# A helical minibinder on a SprT-like domain

The surface covered by this binder belongs to a SprT-like domain-containing protein. It is a largely nonpolar stretch of helices and loops, with charged side chains along the edge nearest the target's N-terminus. The starting design was a minibinder of 65 residues.

Target sequence: MSQILDKRFLRKLYDCYITLPPFCGWRMPPARKVTFEITDADDHYGLFIPYPMRIQITTQNDSFYLLCDTLLHEMVHLYLFYNGHTDYNQHGEKFKKLSAEVCDTLLLSHEHFG

Starting binder: NEAEEILREMLDYNFGLVRRFPDEAESFKDVFDKLAEYARENGIDITRDELFEALREVAREARRQ

In silico complex, binder last:
């Protein structure tokens, strides 16, 4: 696990990234309403869990590039939940459309984002 | 060393975003402040002022293009 990977850093990344397109044009919760967690897991990179709103990043993220892509991926799930979409936890058509917008806007790899 | 490589990855990723959105460079200050803390904790010879100057320089260069 990276020495820099901690929940305070994840919160700072979140605060920064919600100021960038496309997120700045979306209704996103302020960071204080989101719990950031680091968990040990070997079968997934991240997870968004509601009630309360939580973003978990796992220790499977073994590079900073992957960690940031994972965080941004979970932020799309967070957006869908926060705005009342019941399919927030699926990689359905809404998720794929919004994820493509994120990748296109931030110049990220579509292949590695999901 | 490993800490220097991790710092380089963090800088590369975030400078890439700054180049894309140079007008939002101020939003990165808290992230770069954490990167400076990481450098200090790991004995990497880069100061907070040097990182902030690099942030401003990258943004300035990106606007020129």
């Amino acid at each position: 696990m990276s020495q820099i990977l901690d929940k305070r850093f994840l919160r700072k990344l979140y605060d920064c990234y919600i100021t960038l397109p496309p997120f700045c044009g979306w209704r996103m919760p302020p960071a204080r309403k989101v719990t950031f967690e680091i968990t040990d897991a070997d079968d997934h990179y991240g997870l968004f869990i509601p009630y309360p709103m939580r973003i978990q990043i796992t220790t499977q993220n073994d590079s900073f590039y992957l960690l940031c892509d994972t965080l941004l991926h979970e932020m799309v799930h967070l957006y869908l939940f926060y705005n009342g979409h019941t399919d927030y936890n699926q990689h359905g058509e809404k998720f794929k459309k919004l994820s493509a917008e994120v990748c296109d806007t931030l110049l990220l790899s579509h292949e590695h984002f999901g | 060393n490993e800490a220097e490589e991790i710092l380089r990855e963090m800088l590369d990723y975030n400078f890439g975003l700054v180049r894309r959105f140079p007008d939002e460079a101020e939003s990165f200050k808290d992230v770069f402040d954490k990167l400076a803390e990481y450098a200090r904790e790991n004995g990497i010879d880069i100061t907070r002022d040097e990182l902030f100057e690099a942030l401003r320089e990258v943004a300035r260069e990106a606007r020129r293009q």

The binder's first helix lay across the target's Phe64, Tyr65 and Tyr17, and the loop after it covered Leu20, Pro21 and Leu106. Its second helix ran back past the target's Cys16, Leu13 and Phe9 toward Asp6 and Ile4.

All structures and binding changes here were computed by a model that rates predicted interfaces; none was measured. Each step altered the working design, meaning the best one so far, and was compared with it. Replacements always refer to binder residues.

## The two helices and their connecting loop

The first step was Glu9Asp/Leu35Ser/Asn42Pro. Glu9 had hydrogen-bonded to the backbone of the target's Phe64 and rested against Tyr65, Leu35 had covered the target's Phe9, and Asn42 had grazed Gln3. By the model, the variant was far less likely to bind, and it could not be placed reliably. Lost nonpolar cover or a proline in the helix may have been responsible, but the replacements were not separated.

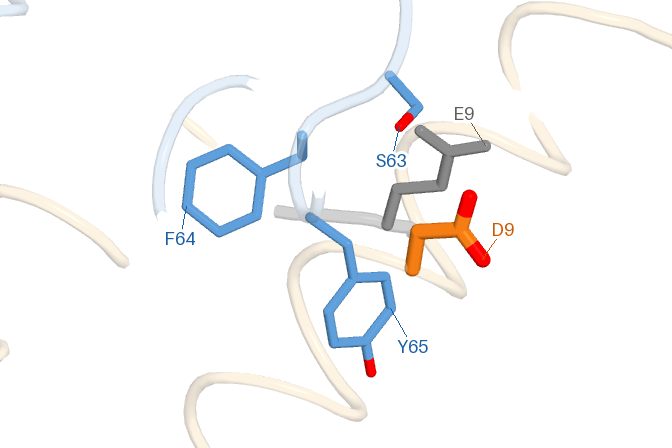
Glu9Asp near the target's Ser63, Phe64 and Tyr65, with the old side chain gray, the new one orange and target residues blue. The close-ups each come from a single predicted structure, whose polar contacts are dashed; the discussion ignores those that don't recur across predictions.

Next came Arg20Gln/Phe21Gln/Lys34His. Arg20 had bonded to the backbone of the target's Thr105 and lain along Leu107. Phe21 had sat among the target's Leu20, Pro21, Thr105 and Leu106, while Lys34 had touched Ile4 and Phe9 and formed a salt bridge with Asp6. The combination was predicted to destabilize the complex severely, leaving no dependable structure. A polar glutamine among the nonpolar neighbors of position 21 was one plausible cause.

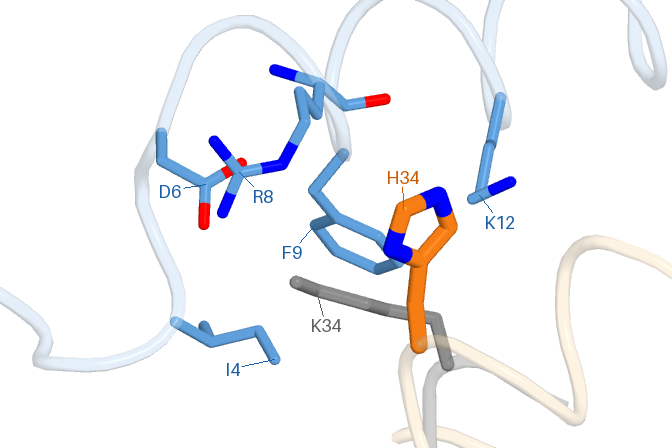
Lys34His, overlaid on the earlier pose, with the target's Ile4, Asp6, Arg8, Phe9 and Lys12.

Lys34Glu alone reversed the charge of the side chain that had paired with the target's Asp6. This was predicted to boost binding, and it entered the working design. Glu34 kept the contact with the target's Phe9 and formed a salt bridge with Lys12, which the binder's Asp30 now also touched. Pairing with Lys12 apparently outweighed the repulsion from nearby Asp6.

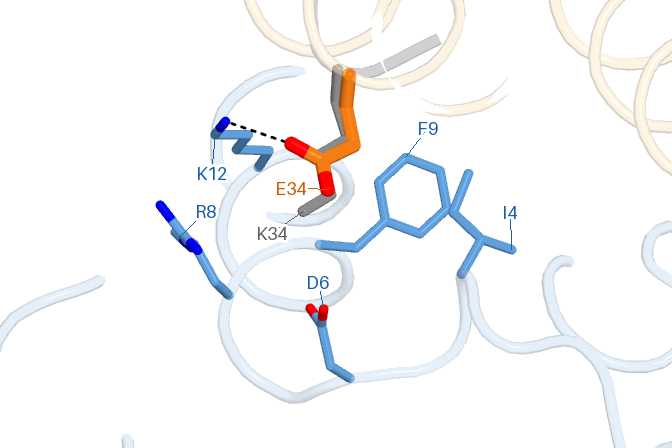
Lys34Glu among the target's Ile4, Asp6, Arg8, Phe9 and Lys12.

Phe28Asn replaced a ring that had rested on the target's Cys16 and Leu20. Predicted binding diminished sharply, and the model found no convincing arrangement for the pair. A small polar amide was probably a poor cover for this nonpolar patch.

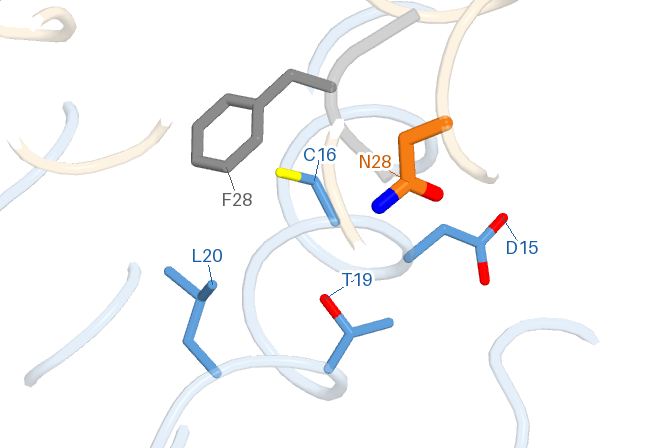
Phe28Asn, overlaid on the earlier pose, with the target's Asp15, Cys16, Thr19 and Leu20.

## Along the target's N-terminal stretch and Tyr17

In Glu34Pro/Tyr38Phe/Asn42Thr, the residues replaced had touched the target's Phe9 and Lys12, its Ile4 and, faintly, its Gln3, respectively. The model judged this variant less likely to bind. Pro34 still met Phe9 and Lys12 but made no salt bridge, Phe38 stayed on Ile4, and several contacts of the first helix shifted. Proline, lacking both a charge and a backbone amide hydrogen, was the likeliest cause, though it was not tested alone.

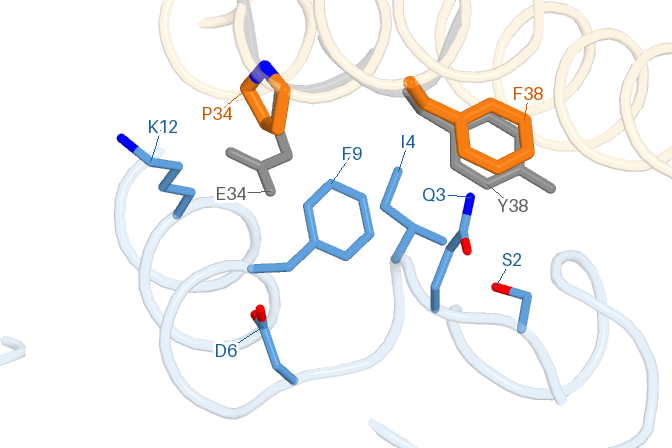
Glu34Pro and Tyr38Phe beside the target's Gln3, Ile4, Asp6, Phe9 and Lys12.

Asn14Ser/Val31Glu/Tyr38Trp changed a hydrogen-bond partner of the target's Tyr17, a valine lying on Leu13 and Cys16, and the ring against Ile4. A large destabilization was predicted, with no trustworthy pose. Burying a carboxylate at position 31 would be costly, although either accompanying replacement could have contributed.

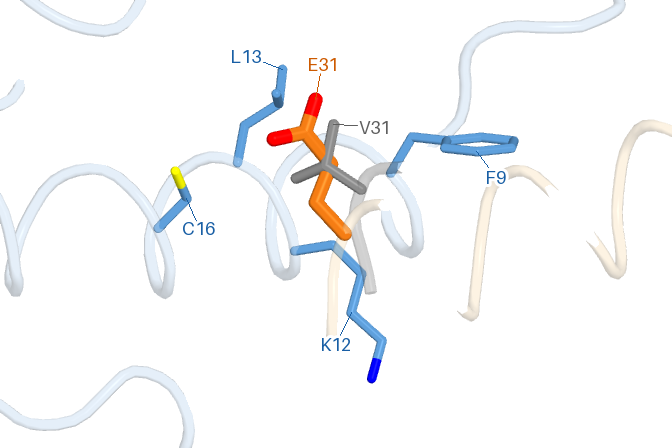
Val31Glu facing the target's Phe9, Lys12, Leu13 and Cys16.

Glu37Arg altered a position with no lasting target contact. The predicted stability of the complex was essentially unchanged, so the working design kept Glu37. The arginine formed a salt bridge with the target's Asp6 but also approached Arg8, and the attraction and repulsion may have cancelled.

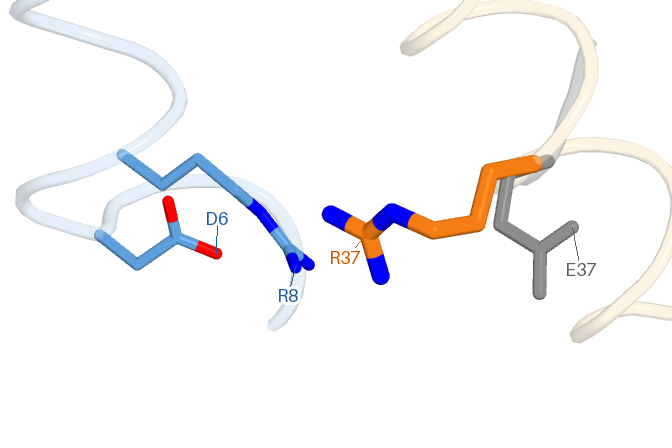
Glu37Arg near the target's Asp6 and Arg8.

## The aromatic patch at the target's Phe64 and Tyr65

The following step was Tyr13Arg/Asp30Ala/Val31Trp. Tyr13 had nestled against the target's Phe64, Tyr65, Cys68 and Leu108 and hydrogen-bonded to Asp69. Asp30 had touched the target's Lys12, and Val31 its Leu13 and Cys16. This variant was much less likely to bind, by the model, which could not settle on a placement. A charge in the aromatic patch and crowding at position 31 were both possible explanations.

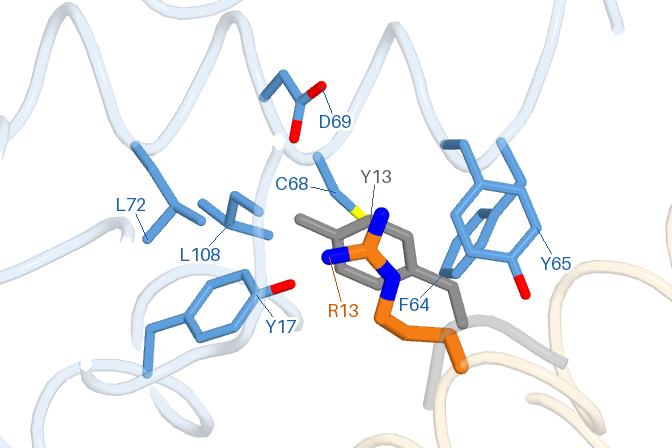
Tyr13Arg with the target's Tyr17, Phe64, Tyr65, Cys68, Asp69 and Leu108.

Tyr13Glu exchanged that same ring with no other replacement. It was predicted to diminish binding greatly. Glu13 still reached the target's Phe64 and Tyr65, but not Cys68, Leu108 or Asp69, and the binder's Asn14 and Leu17 lost their hold on the target's Tyr17. The site seemed to need a broad, uncharged side chain, which may also have steadied its neighbors.

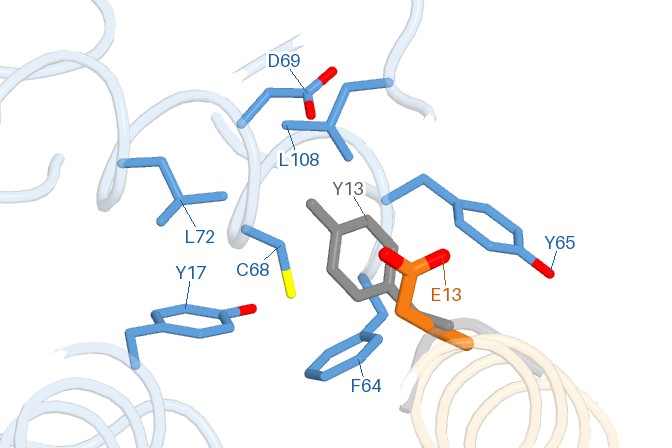
Tyr13Glu with the target's Tyr17, Phe64, Tyr65, Cys68, Asp69 and Leu108.

## Around the target's Cys16 and Leu20

Arg20Lys/Ser27Asn/Phe28Ile involved the arginine at the target's Thr105 and Leu107, a serine hydrogen-bonded to Thr19, and the ring over Cys16 and Leu20. The complex was predicted to be far less stable. Lys20 kept the backbone bond but left Leu107, Asn27 touched Thr19 without bonding to it, and Ile28 reached only Cys16. Each substitute did part of its predecessor's job, so the loss could not be assigned to one.

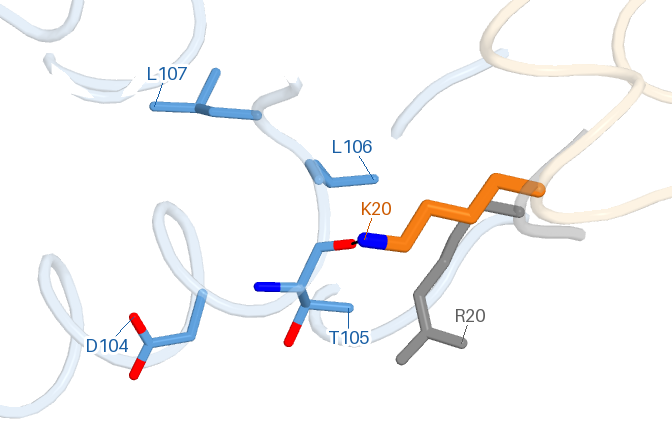
Arg20Lys beside the target's Asp104, Thr105, Leu106 and Leu107.

Phe28Leu put a nonpolar but smaller side chain in place of the ring on the target's Cys16 and Leu20. The model rated binding as much less likely. Like isoleucine, leucine touched Cys16 and missed Leu20, and the first helix's contacts rearranged. Hydrophobicity alone appeared insufficient here, and the reach of an aromatic ring probably mattered.

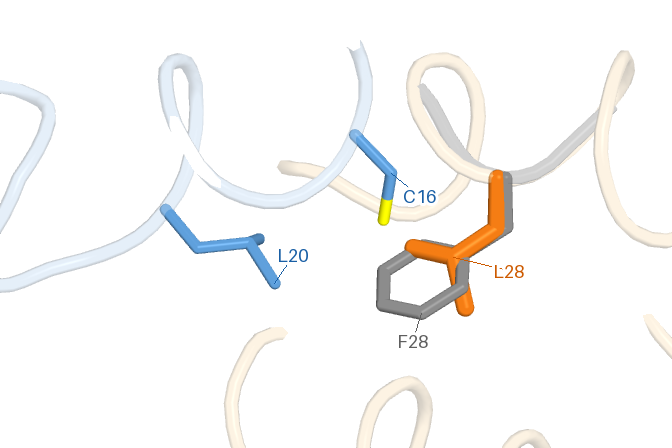
Phe28Leu over the target's Cys16 and Leu20.

With Asp30Trp, a large ring replaced the acid lying against the target's Lys12. A steep fall in binding was predicted. Trp30 still touched Lys12, so the contacts did not explain the result. Losing a negative charge beside the lysine may have played a part.

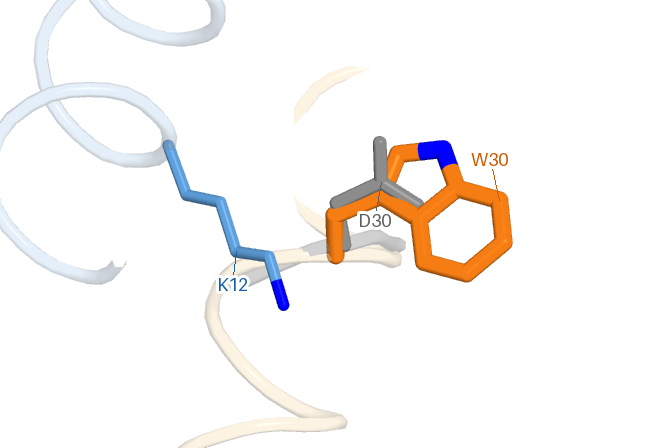
Asp30Trp next to the target's Lys12.

Glu24Leu/Ser27Thr/Tyr38Pro changed residues that had met the target's Leu20, Thr19 and Ile4, respectively. Together they were predicted to destabilize the complex heavily, and no reliable pose emerged. Proline could have disturbed the second helix, and a branched threonine might have fitted badly at position 27, but neither effect was isolated.

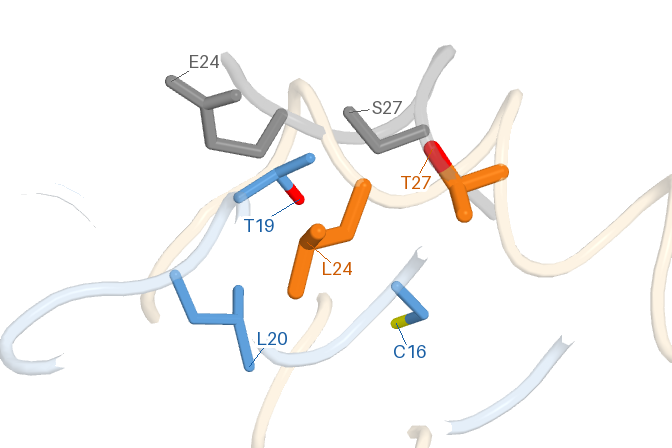
Glu24Leu and Ser27Thr near the target's Cys16, Thr19 and Leu20.

Phe21Ile replaced the loop's ring, which had lain among the target's Leu20, Pro21, Thr105 and Leu106. By the model, this variant was far less likely to bind, and its position on the target was uncertain. A shorter, branched side chain presumably could not span both the Leu20 and Leu106 sides of the site.

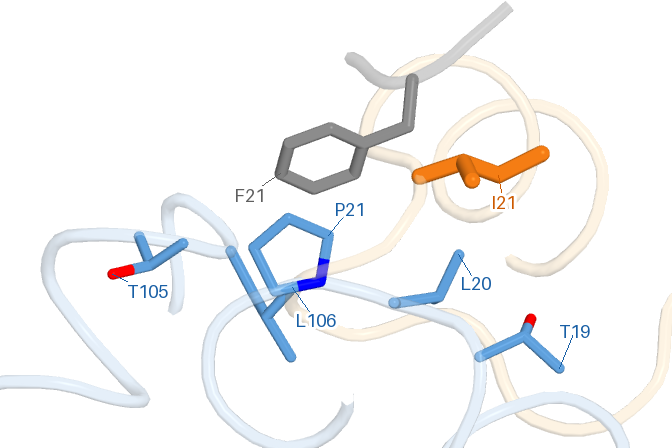
Phe21Ile, overlaid on the earlier pose, with the target's Thr19, Leu20, Pro21, Thr105 and Leu106.

Ser27Ile removed the hydroxyl that had bonded to the target's Thr19. The prediction was for greatly diminished binding. Ile27 touched the target's Cys16 and Leu20 as well as Thr19, but the hydrogen bond was gone and the binder's Glu24 left Leu20. A small polar residue seemed to suit this spot better than added nonpolar bulk.

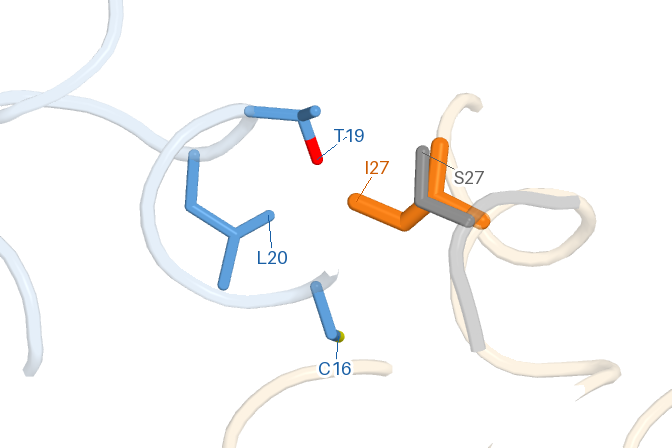
Ser27Ile against the target's Cys16, Thr19 and Leu20.

Another step combined Asn14Met/Glu24Lys/Glu37Arg. Asn14 had bonded to the target's Tyr17, Glu24 had leaned on Leu20, and Glu37 had lacked a steady partner. The set was predicted to stabilize the complex, and all three replacements joined the working design.

Met14 lay against the target's Phe64, and Lys24 kept Leu20 while bonding to the backbone of Thr19. Arg37 sat near the target's Arg8 without a salt bridge. The binder's Tyr13 traded its bond to Asp69 for bonds to the target's Tyr17 and Tyr65, while the binder's Leu17 left Tyr17. Since Glu37Arg had been neutral alone, the gain probably came from Met14, Lys24 or both.

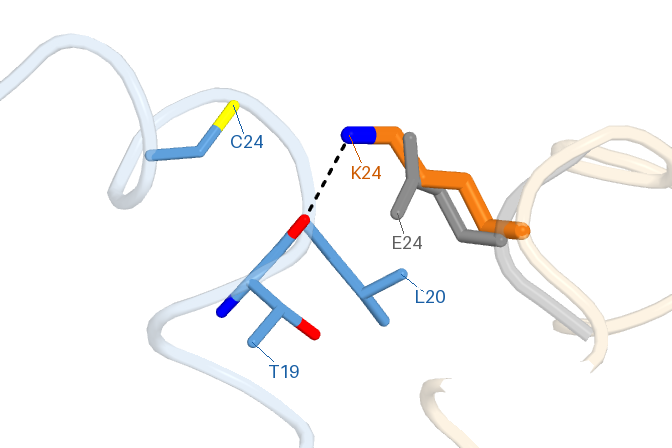
Glu24Lys with the target's Thr19, Leu20 and Cys24.

## The rim and the second helix

Glu2Arg reversed a charge near the binder's N-terminus, where the glutamate had no consistent target contact. Predicted binding stayed about level, and the replacement was not kept. Arg2 found no partner either, as would be expected of a position outside the interface.

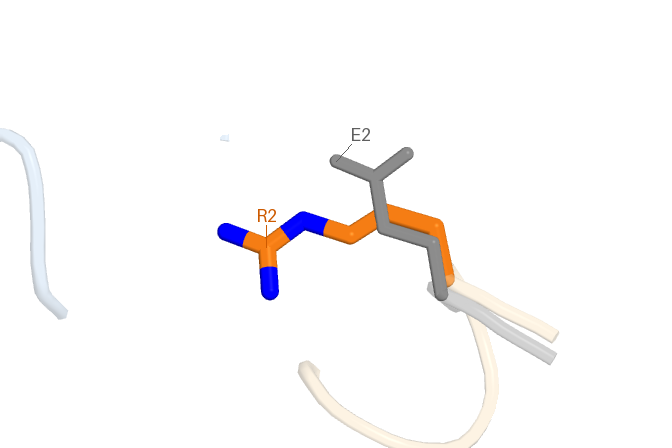
Glu2Arg, with no target residue close enough to be drawn.

Glu2Arg/Glu9Asp/Tyr38Phe repeated that replacement and added two more. Glu9 had bonded to the backbone of the target's Phe64 and touched Phe64 and Tyr65, while Tyr38 had covered Gln3 and Ile4. The variant was about as likely to bind as the working design, by the model, and was set aside. Asp9 only brushed its neighbors, Phe38 retained Ile4, and Glu34 lost its salt bridge to the target's Lys12. New contacts from the binder's Ile6 and Met10, to the target's Ile4 and Phe9 respectively, may have compensated.

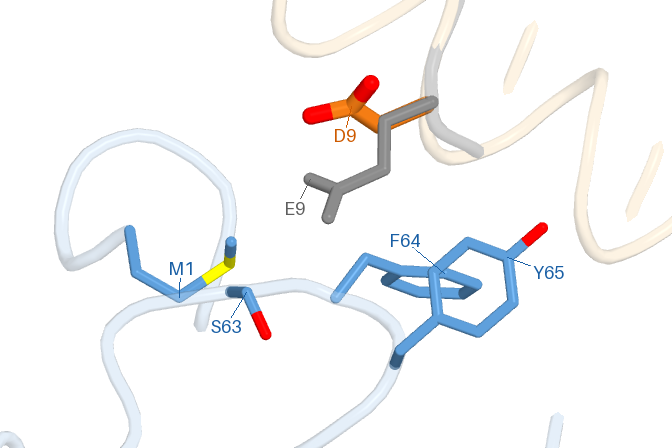
Glu9Asp near the target's Met1, Ser63, Phe64 and Tyr65.

In Asp12Glu/Phe28Tyr/Arg37Leu, the old residues had grazed the target's Tyr65, covered Cys16 and Leu20, and sat near Arg8, respectively. No appreciable change in stability was predicted, and the working design stood. Glu12 and Leu37 made only glancing contacts, while Tyr28 kept both Cys16 and Leu20. That fitted the idea that position 28 needed an aromatic ring.

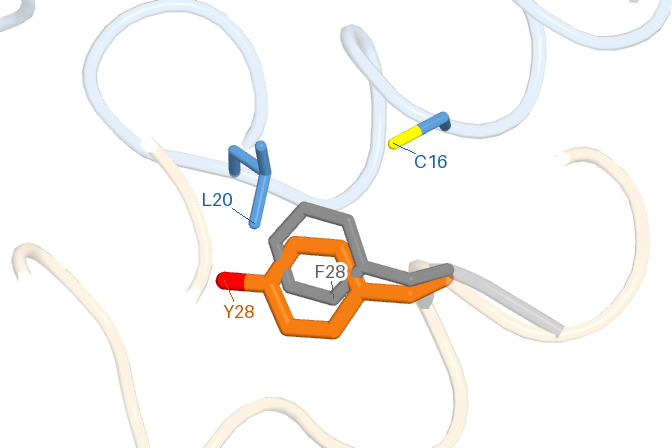
Phe28Tyr over the target's Cys16 and Leu20.

## The interface as a whole

The best design overall carried Asn14Met/Glu24Lys/Lys34Glu/Glu37Arg. By the model, it was far more likely to bind than the starting design, and its interface was predicted with confidence.

Final binder: NEAEEILREMLDYMFGLVRRFPDKAESFKDVFDELARYARENGIDITRDELFEALREVAREARRQ

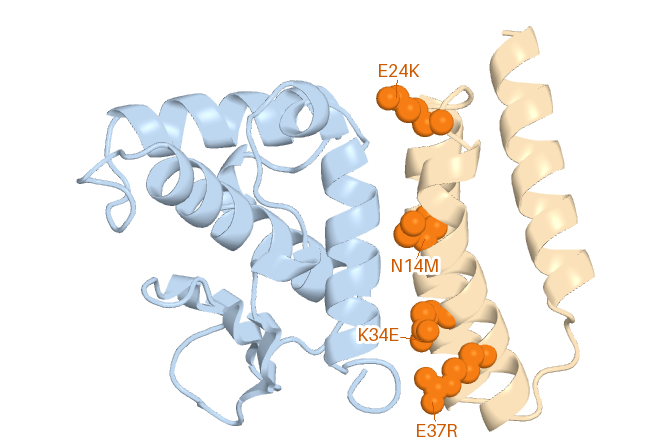
The final complex, with the target pale blue, the binder pale orange and the side chains that differ from the start as orange spheres.

The predictions favored aromatic side chains at three binder positions: Tyr13 against the target's Phe64, Tyr65 and Cys68; Phe21 among Leu20, Pro21 and Leu106; and phenylalanine, or apparently tyrosine, at 28 over Cys16 and Leu20. They also favored a small hydrogen-bonding Ser27 at the target's Thr19, and acids at 30 and 34 facing its Lys12, with Glu34 also reaching Arg8. Met14 and Lys24 were favored as part of a set, while a compact nonpolar residue at 31 was supported only by combined replacements. Binder positions 2, 9, 12 and 37 appeared more tolerant.

The predictions argued against shrinking the three rings or making them polar, and against adding bulk at 27 or 30. Prolines in the second helix also looked unfavorable, although they were only ever tried alongside other replacements.